Biochemist: The target is a colicin D immunity protein domain-containing protein from an unclassified Bradyrhizobium, and the binder is a nanobody. The site sets a mixed chemical problem: acids at Glu6 and Glu27, bases at Arg41 and Arg103, greasy patches at Leu10, Ile35 and Ile38, and a glycine-rich stretch, Gly33, Gly34 and Gly36, where backbone is exposed. One surface must answer all of that. Here are the two chains, each numbered sequentially from its first residue.

Target: MNPIDEIRGLLTKILREPSSRKETVKEFERYYGGIGTIARRSIGGDVLDILDDLVYDLAFYVPDPATRAQDPSYYGDERLVKEVDVALRLLSQAGIVVPLGQR

Starting nanobody: QVQLVESGGGLVQAGGSLRLSCAASGSSISIYSIGWYRQAPGKQRDFLAVITTRGSTLYADSVKGRFTISRDNAKNTAYLQMNSLKVEDTAVYYCAADRGGNDPVIYWGQGTQVTVSS

In silico complex, binder last:
Amino acid sequence: MNPIDEIRGLLTKILREPSSRKETVKEFERYYGGIGTIARRSIGGDVLDILDDLVYDLAFYVPDPATRAQDPSYYGDERLVKEVDVALRLLSQAGIVVPLGQR
Amino acid sequence: QVQLVESGGGLVQAGGSLRLSCAASGSSISIYSIGWYRQAPGKQRDFLAVITTRGSTLYADSVKGRFTISRDNAKNTAYLQMNSLKVEDTAVYYCAADRGGNDPVIYWGQGTQVTVSS
Repeated sequence: MNPIDEIRGLLTKILREPSSRKETVKEFERYYGGIGTIARRSIGGDVLDILDDLVYDLAFYVPDPATRAQDPSYYGDERLVKEVDVALRLLSQAGIVVPLGQR
Repeated sequence: QVQLVESGGGLVQAGGSLRLSCAASGSSISIYSIGWYRQAPGKQRDFLAVITTRGSTLYADSVKGRFTISRDNAKNTAYLQMNSLKVEDTAVYYCAADRGGNDPVIYWGQGTQVTVSS
């Protein structure tokens, strides 16, 4: 399984499995954050932009309502699901084949 | 820190197979993503494949379906299985390692020659 397919699997699990959602978000962040320079050079720039934007946005995801109420920039599961769904749709549109000579 | 040594190169007829090894020392391969590249005379170094620490793989289109990257963390070694070899595959083959995160450093092996005859 290639790294992009594994990422799609983790993002899909975030949508479909509410009981493990917080853990799956952490798993995605660890996986993508640790993917490495060789793999990042092999992934298309559009795909990296989509995933980097998602990771930035996930910094504001706070599932606990009491903690979330402390800052209006924090958001919960309803918005998380929307953001992850948008990212999955953008990944589907971006294509995955990137010739190495272009980077 | 990590040092990489490729082996298994040589002369093979078109349509044949070779398995390259990338033996690591100085550090455990388990914390590295491992890549394979090749460089033919007068050409740029070409990416071939990468295997992540979790075992996910990505291939260049030119070798997809013919080459398979793998790792054996217990033996501290990565492999490139090359099938259906073509004369165009003639090159020096390098393995590379990177630790990931925000560390941009890539560690390179010395290379092993693969020559495919018609």

Structural biologist: One caution first: the structures and the rankings both come from a computer model, and nothing here is measured, so real binding remains unknown. Each mutant is compared with the working design, which changes only when a mutant ranks better.

Biochemist: Start in CDR2. Binder Ser56 sits against target Pro3 and hydrogen-bonds to Glu6 and Tyr31. What does p.Ser56Thr do?

Structural biologist: It ranks worse, so Ser56 stays. The model can't place Thr56 with confidence, so there are no new contacts to read. Threonine keeps the hydroxyl and adds a methyl group, so the likely problem is the extra bulk in a spot that suits a smaller side chain.

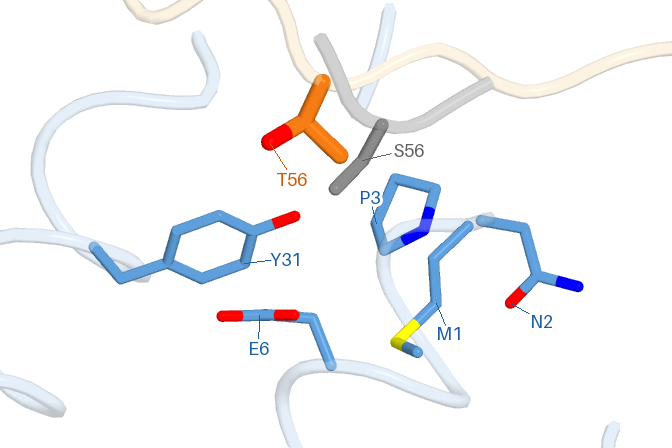
p.Ser56Thr near target residues Pro3, Glu6 and Tyr31, with the old side chain in gray, the new one in orange and the target in blue. Each close-up shows one of several predicted models, with close polar atoms joined by dashes; the description keeps to bonds found in a majority of the models.

Biochemist: Nearby in CDR2, Thr52 makes only slight contact with target Pro3, Tyr31 and Ile35. How does p.Thr52Ser fare?

Structural biologist: This mutant ranks worse, and Thr52 is kept. Ser52 has no reliable predicted position either. The replacement removes one methyl group and leaves the hydroxyl, which may cost a little nonpolar contact, though the slight contacts at the start don't explain much.

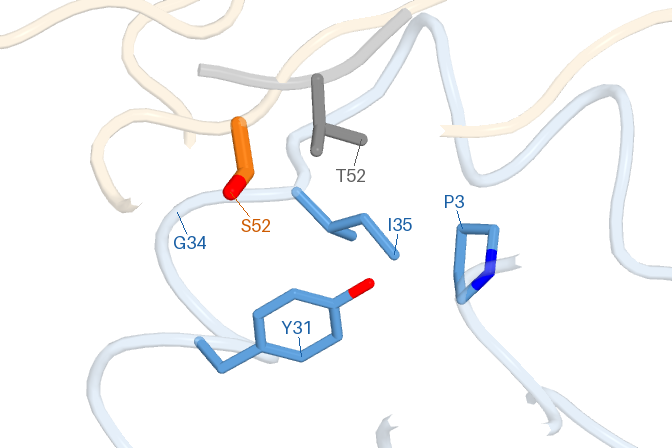
p.Thr52Ser beside target residues Pro3, Tyr31, Gly34 and Ile35.

Biochemist: Now CDR3. The side chain of Asp98 hydrogen-bonds to the backbone of target Thr37 and Ile38, and also rests on Gly36. What about p.Asp98Leu?

Structural biologist: Worse again in the ranking, so Asp98 remains. Leucine could suit Ile38, but it cannot make the hydrogen bonds that aspartate makes to the target backbone, and that loss probably matters more. The modelled position of Leu98 is itself uncertain.

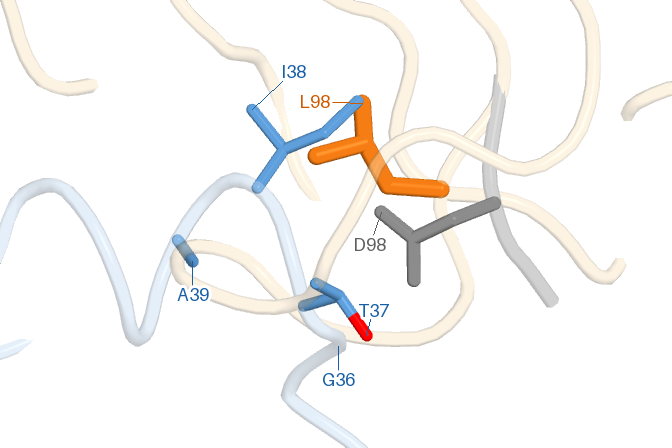
p.Asp98Leu laid onto the earlier design's pose, near target residues Gly36, Thr37 and Ile38.

Biochemist: Pro104, further along CDR3, only grazes target Thr37. What happens with p.Pro104Ala?

Structural biologist: The mutant ranks far better and becomes the working design. Ala104 itself makes no lasting contact with the target. The changes are elsewhere: Thr52 now packs against Pro3 and Tyr31 and hydrogen-bonds to Tyr31, while Ser56 gives up its bond to Tyr31, and Asp98 and Ile106 move off Thr37. The stronger role for Thr52 may contribute, but these contacts don't fully explain so large a gain.

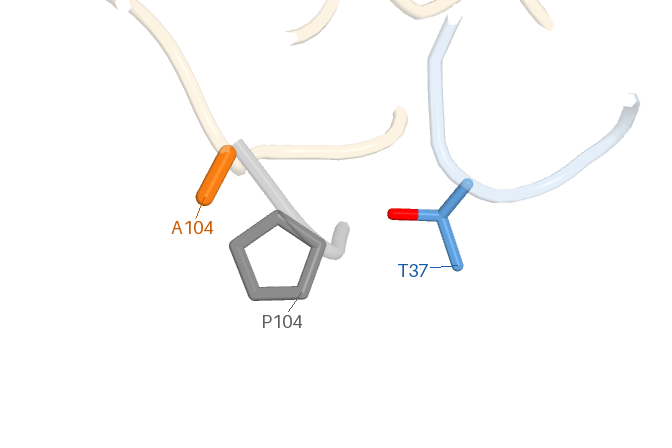
p.Pro104Ala near target residue Thr37.

Biochemist: With Ala104 in place, Thr52 touches Pro3, Tyr31 and Ile35 and bonds to Tyr31. Does p.Thr52Arg work there?

Structural biologist: It ranks far worse, and Thr52 stays. The model gives no trustworthy placement for Arg52. Arginine is much larger than threonine and carries a charge, so it probably doesn't fit where a small side chain sits between a proline, an isoleucine and a tyrosine.

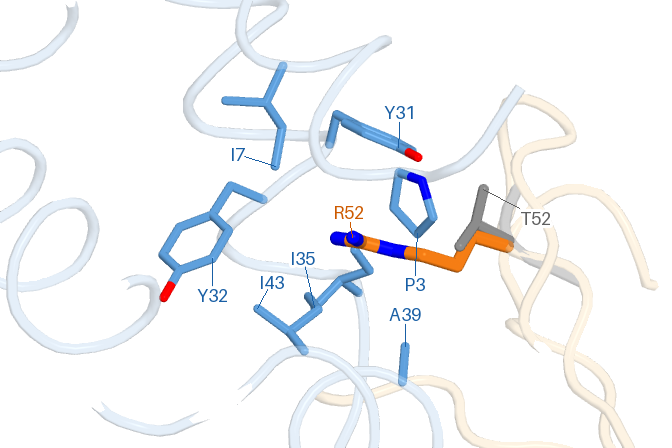
p.Thr52Arg laid onto the earlier design's pose, around target residues Pro3, Tyr31 and Ile35.

Biochemist: Arg54, also in CDR2, forms salt bridges with target Glu6 and Glu27 in the working design and lies along Leu10 and Tyr31. Consider p.Arg54Ile.

Structural biologist: Far worse, so Arg54 is retained. Ile54 still packs on Tyr31, but both salt bridges are gone, and Thr52 loses its contacts with Pro3 and Tyr31. Ser56 gains a hydrogen bond to Tyr31, and Asp98 touches Thr37 again. The likely reason for the drop is that a nonpolar side chain leaves two target acids without a positive partner.

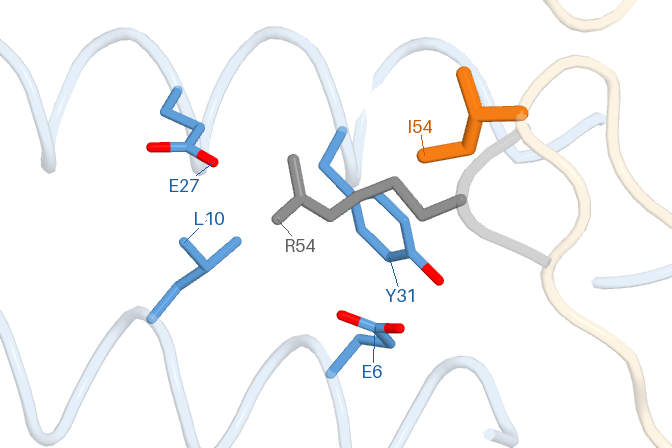
p.Arg54Ile near target residues Glu6, Leu10, Glu27 and Tyr31.

Biochemist: Ile106, late in CDR3, packs on target Ile38, with Arg41 close by. What does p.Ile106Glu do?

Structural biologist: It ranks better, and Glu106 joins Ala104 in the working design. Glu106 forms a predicted salt bridge with Arg41, and framework Tyr37 gains a hydrogen bond to the same arginine. In exchange, Tyr37, Phe47 and residue 106 all leave Ile38. Pairing opposite charges appears to be worth more here than the greasy contact it replaces.

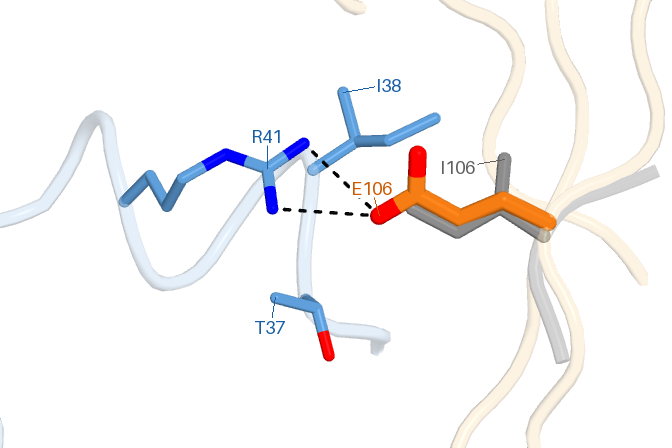
p.Ile106Glu near target residues Thr37, Ile38 and Arg41.

Biochemist: Next, a double replacement in CDR3: p.Asp98Lys with p.Arg99Gln. Asp98 still bonds to the Thr37 and Ile38 backbone, while Arg99 just brushes Gly34 and Gly36.

Structural biologist: The pair ranks far worse, and neither change is kept. Neither new side chain is placed reliably. Lys98 reverses the charge at a position that held hydrogen bonds, which is a plausible cause, but the two replacements came together, so the blame can't be divided between them.

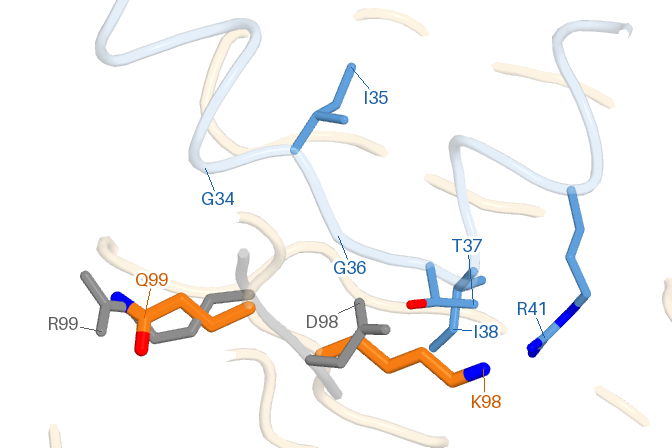
p.Asp98Lys and p.Arg99Gln laid onto the earlier design's pose, near target residues Gly34, Gly36, Thr37 and Ile38.

Biochemist: Back to Ser56, which now touches Asn2 and Pro3 and hydrogen-bonds to Glu6. How about p.Ser56Asp?

Structural biologist: That mutant ranks far worse, so Ser56 holds its place. Asp56 does reach Met1, Pro3 and Tyr31, with a hydrogen bond to Tyr31, yet it puts a negative charge close to Glu6. Thr52 also loses its contacts with Pro3 and Tyr31, though Tyr37 regains Ile38. Repulsion between like charges is the likely main cost.

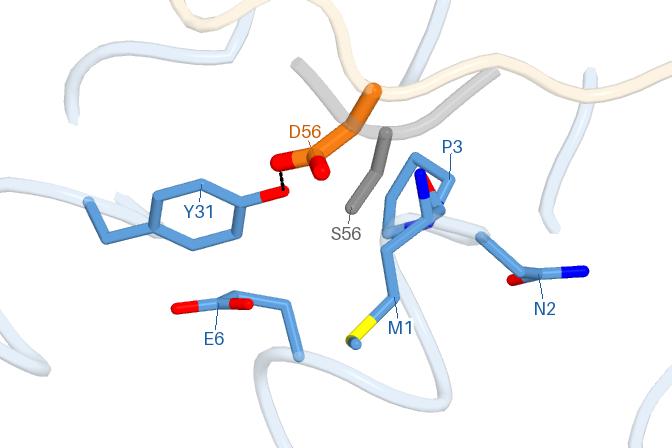
p.Ser56Asp near target residues Met1, Pro3, Glu6 and Tyr31.

Biochemist: Asp98 once more, this time keeping the charge: p.Asp98Glu.

Structural biologist: Far worse, and Asp98 stays. Glu98 has no dependable pose, so its contacts can't be read. Glutamate has the same charge and one more carbon, which suggests that size matters here as well as charge.

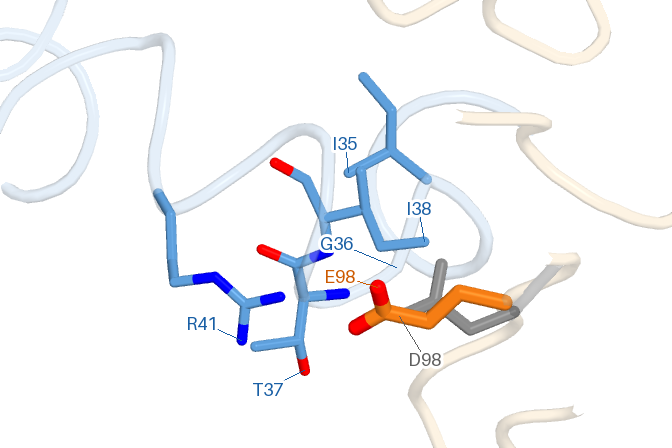
p.Asp98Glu laid onto the earlier design's pose, near target residues Gly36, Thr37 and Ile38.

Biochemist: Then p.Arg54Gly, which takes away the whole side chain facing Glu6 and Glu27.

Structural biologist: The ranking is far worse, so Arg54 remains. Gly54 has no lasting contact with the target: the salt bridges and the packing on Leu10 and Tyr31 all vanish. Thr52 again lets go of Pro3 and Tyr31. New hydrogen bonds, from Ser56 to Tyr31 and from Glu106 to Thr37, evidently don't compensate in the model. Loss of the positive charge is the simplest explanation.

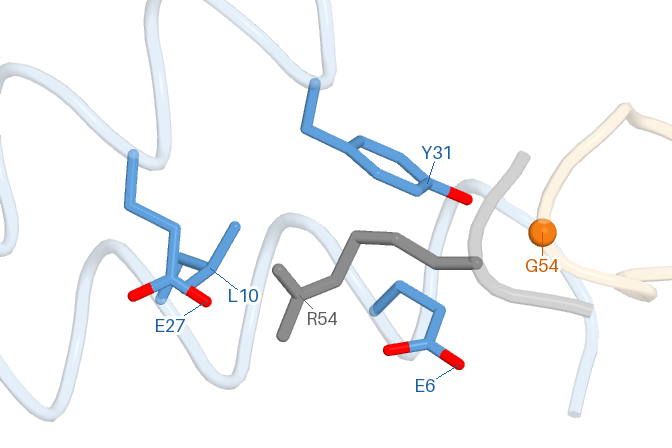
p.Arg54Gly near target residues Glu6, Leu10, Glu27 and Tyr31.

Biochemist: In CDR1, the Ser33 side chain hydrogen-bonds to the backbone of target Ile35. What about p.Ser33Arg?

Structural biologist: It ranks far worse, and Ser33 is kept. The model finds no convincing position for Arg33. A long, charged side chain probably has too little room where a small hydroxyl had been bonding to the target backbone.

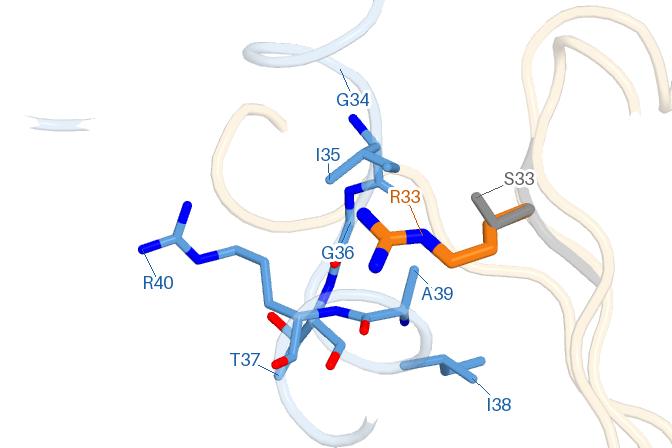
p.Ser33Arg laid onto the earlier design's pose, around target residues Gly34, Ile35 and Gly36.

Biochemist: Another option at position 54 is p.Arg54Asn, polar but uncharged.

Structural biologist: Far worse as well, with Arg54 carried on. Asn54 packs on Tyr31 but has no salt bridge to Glu6 or Glu27. Thr52 loses its Pro3 and Tyr31 contacts, while Phe47 gains Ile38 and Ser56 bonds to Tyr31. Polarity alone seems insufficient; the two acids appear to call for a positive charge.

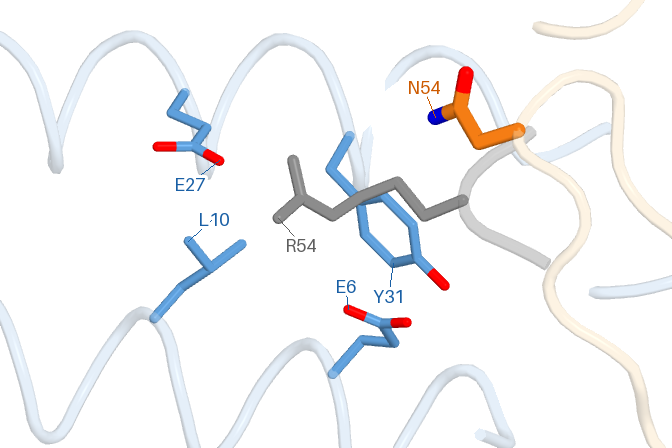
p.Arg54Asn near target residues Glu6, Leu10, Glu27 and Tyr31.

Biochemist: Glu106 is paired with target Arg41 in the working design. What does p.Glu106Thr do?

Structural biologist: It ranks far worse, so Glu106 stays. Thr106 only skims Ile38, the salt bridge to Arg41 is lost, and so is Tyr37's hydrogen bond to that arginine. Tyr37 goes back to Ile38 and Asp98 to Thr37. Threonine is neutral, so Arg41 probably misses its negative partner.

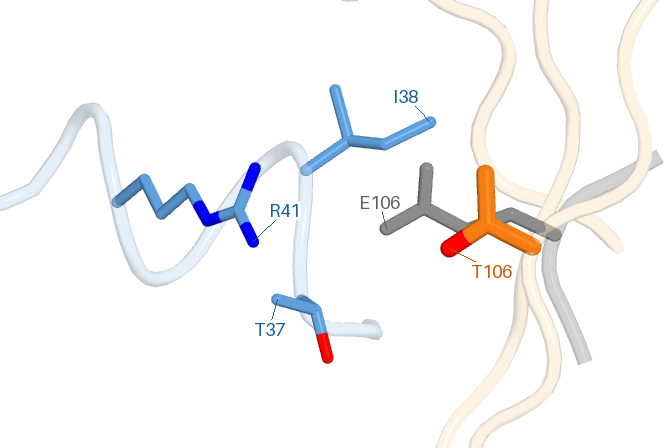
p.Glu106Thr near target residues Thr37, Ile38 and Arg41.

Biochemist: Gly100 in CDR3 meets target Gly34 through a hydrogen bond between the two backbones. Try p.Gly100Ile.

Structural biologist: This one ranks far worse, and Gly100 is retained. Ile100 can't be placed with confidence. Glycine has no side chain, so a bulky isoleucine likely interferes where the two backbones come close.

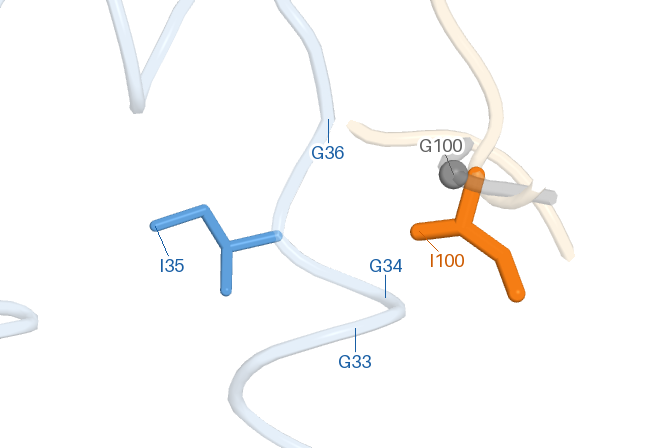
p.Gly100Ile near target residues Gly33, Gly34, Ile35 and Gly36.

Biochemist: Another pair: p.Tyr59Trp in CDR2, where Tyr59 lightly touches target Gln102, with p.Asp98Ser in CDR3.

Structural biologist: Together they rank far worse, and both original residues stay. Neither Trp59 nor Ser98 has a firm predicted pose. Serine is smaller than aspartate and lacks its charge, which may hurt the bonding to Thr37 and Ile38, but the mutant can't show how much either replacement contributes.

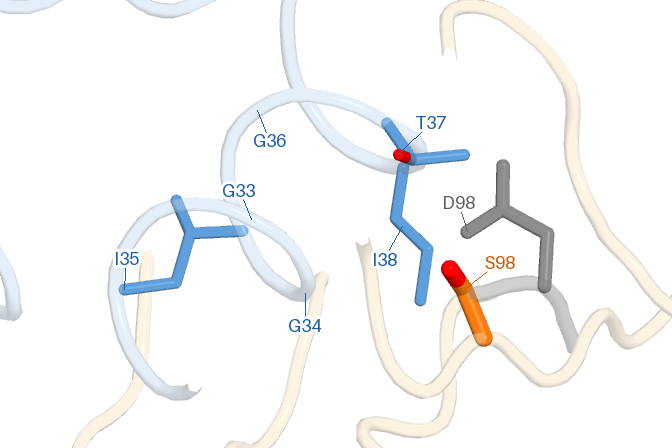
p.Asp98Ser, from the mutant that also carries p.Tyr59Trp, near target residues Gly36, Thr37 and Ile38.

Biochemist: And a CDR2 pair: p.Leu58Val with p.Tyr59Thr. Leu58 packs on target Asn2, Pro3 and Ser42.

Structural biologist: The double mutant ranks better and becomes the working design. Val58 keeps Pro3 and Ser42 but drops Asn2, and Thr59 makes slight contact with Gly101 in place of Gln102. Those contacts don't explain the gain, and the two replacements haven't been separated.

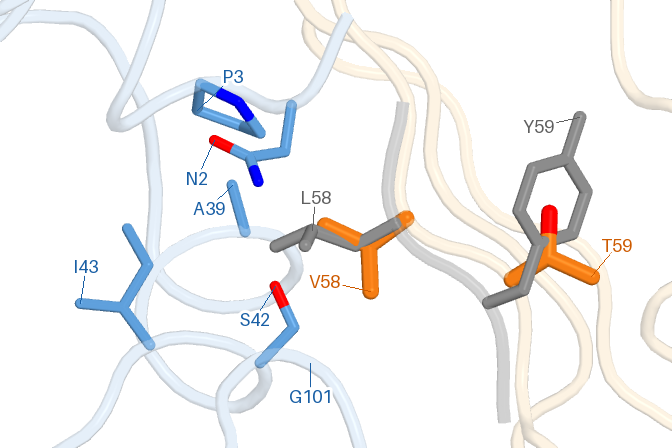
p.Leu58Val and p.Tyr59Thr near target residues Asn2, Pro3, Ser42 and Gly101.

Biochemist: So where does the working design end up?

Structural biologist: That mutant is the best overall, and it ranks far better than the starting nanobody. It carries p.Leu58Val, p.Tyr59Thr, p.Pro104Ala and p.Ile106Glu.

Final nanobody: QVQLVESGGGLVQAGGSLRLSCAASGSSISIYSIGWYRQAPGKQRDFLAVITTRGSTVTADSVKGRFTISRDNAKNTAYLQMNSLKVEDTAVYYCAADRGGNDAVEYWGQGTQVTVSS

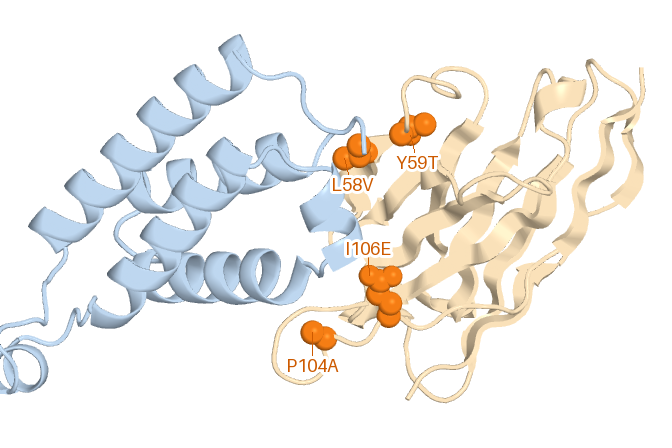
The whole final complex, with the target in pale blue, the nanobody in pale orange and the side chains that differ from the start as orange spheres.

Biochemist: What does this target want from a binder?

Structural biologist: The predictions favor matching charge first. Position 54 wants arginine, facing Glu6 and Glu27; isoleucine, glycine and asparagine all rank far worse. Position 106 favors glutamate, facing Arg41, over both isoleucine and threonine.

Next come the small, close-fitting spots. Position 56 favors serine: threonine ranks worse, and aspartate, which brings a negative charge near Glu6, far worse. Position 52 favors threonine over both serine and arginine. Position 33 favors serine over arginine, and position 100 favors glycine over isoleucine; only one alternative was tried at each.

At position 98, aspartate is preferred, with its side chain bonded to the backbone of Thr37 and Ile38. Leucine and glutamate each rank lower on their own; lysine and serine were tried only alongside other changes, so their evidence is weaker.

Some lessons stay open. Alanine at 104 is strongly favored over proline without a full explanation, and valine at 58 with threonine at 59 is supported only as a pair. What to avoid is clearer: negative charge beside Glu6, neutral side chains opposite the paired charges, and bulk where the binder sits close to the target's backbone.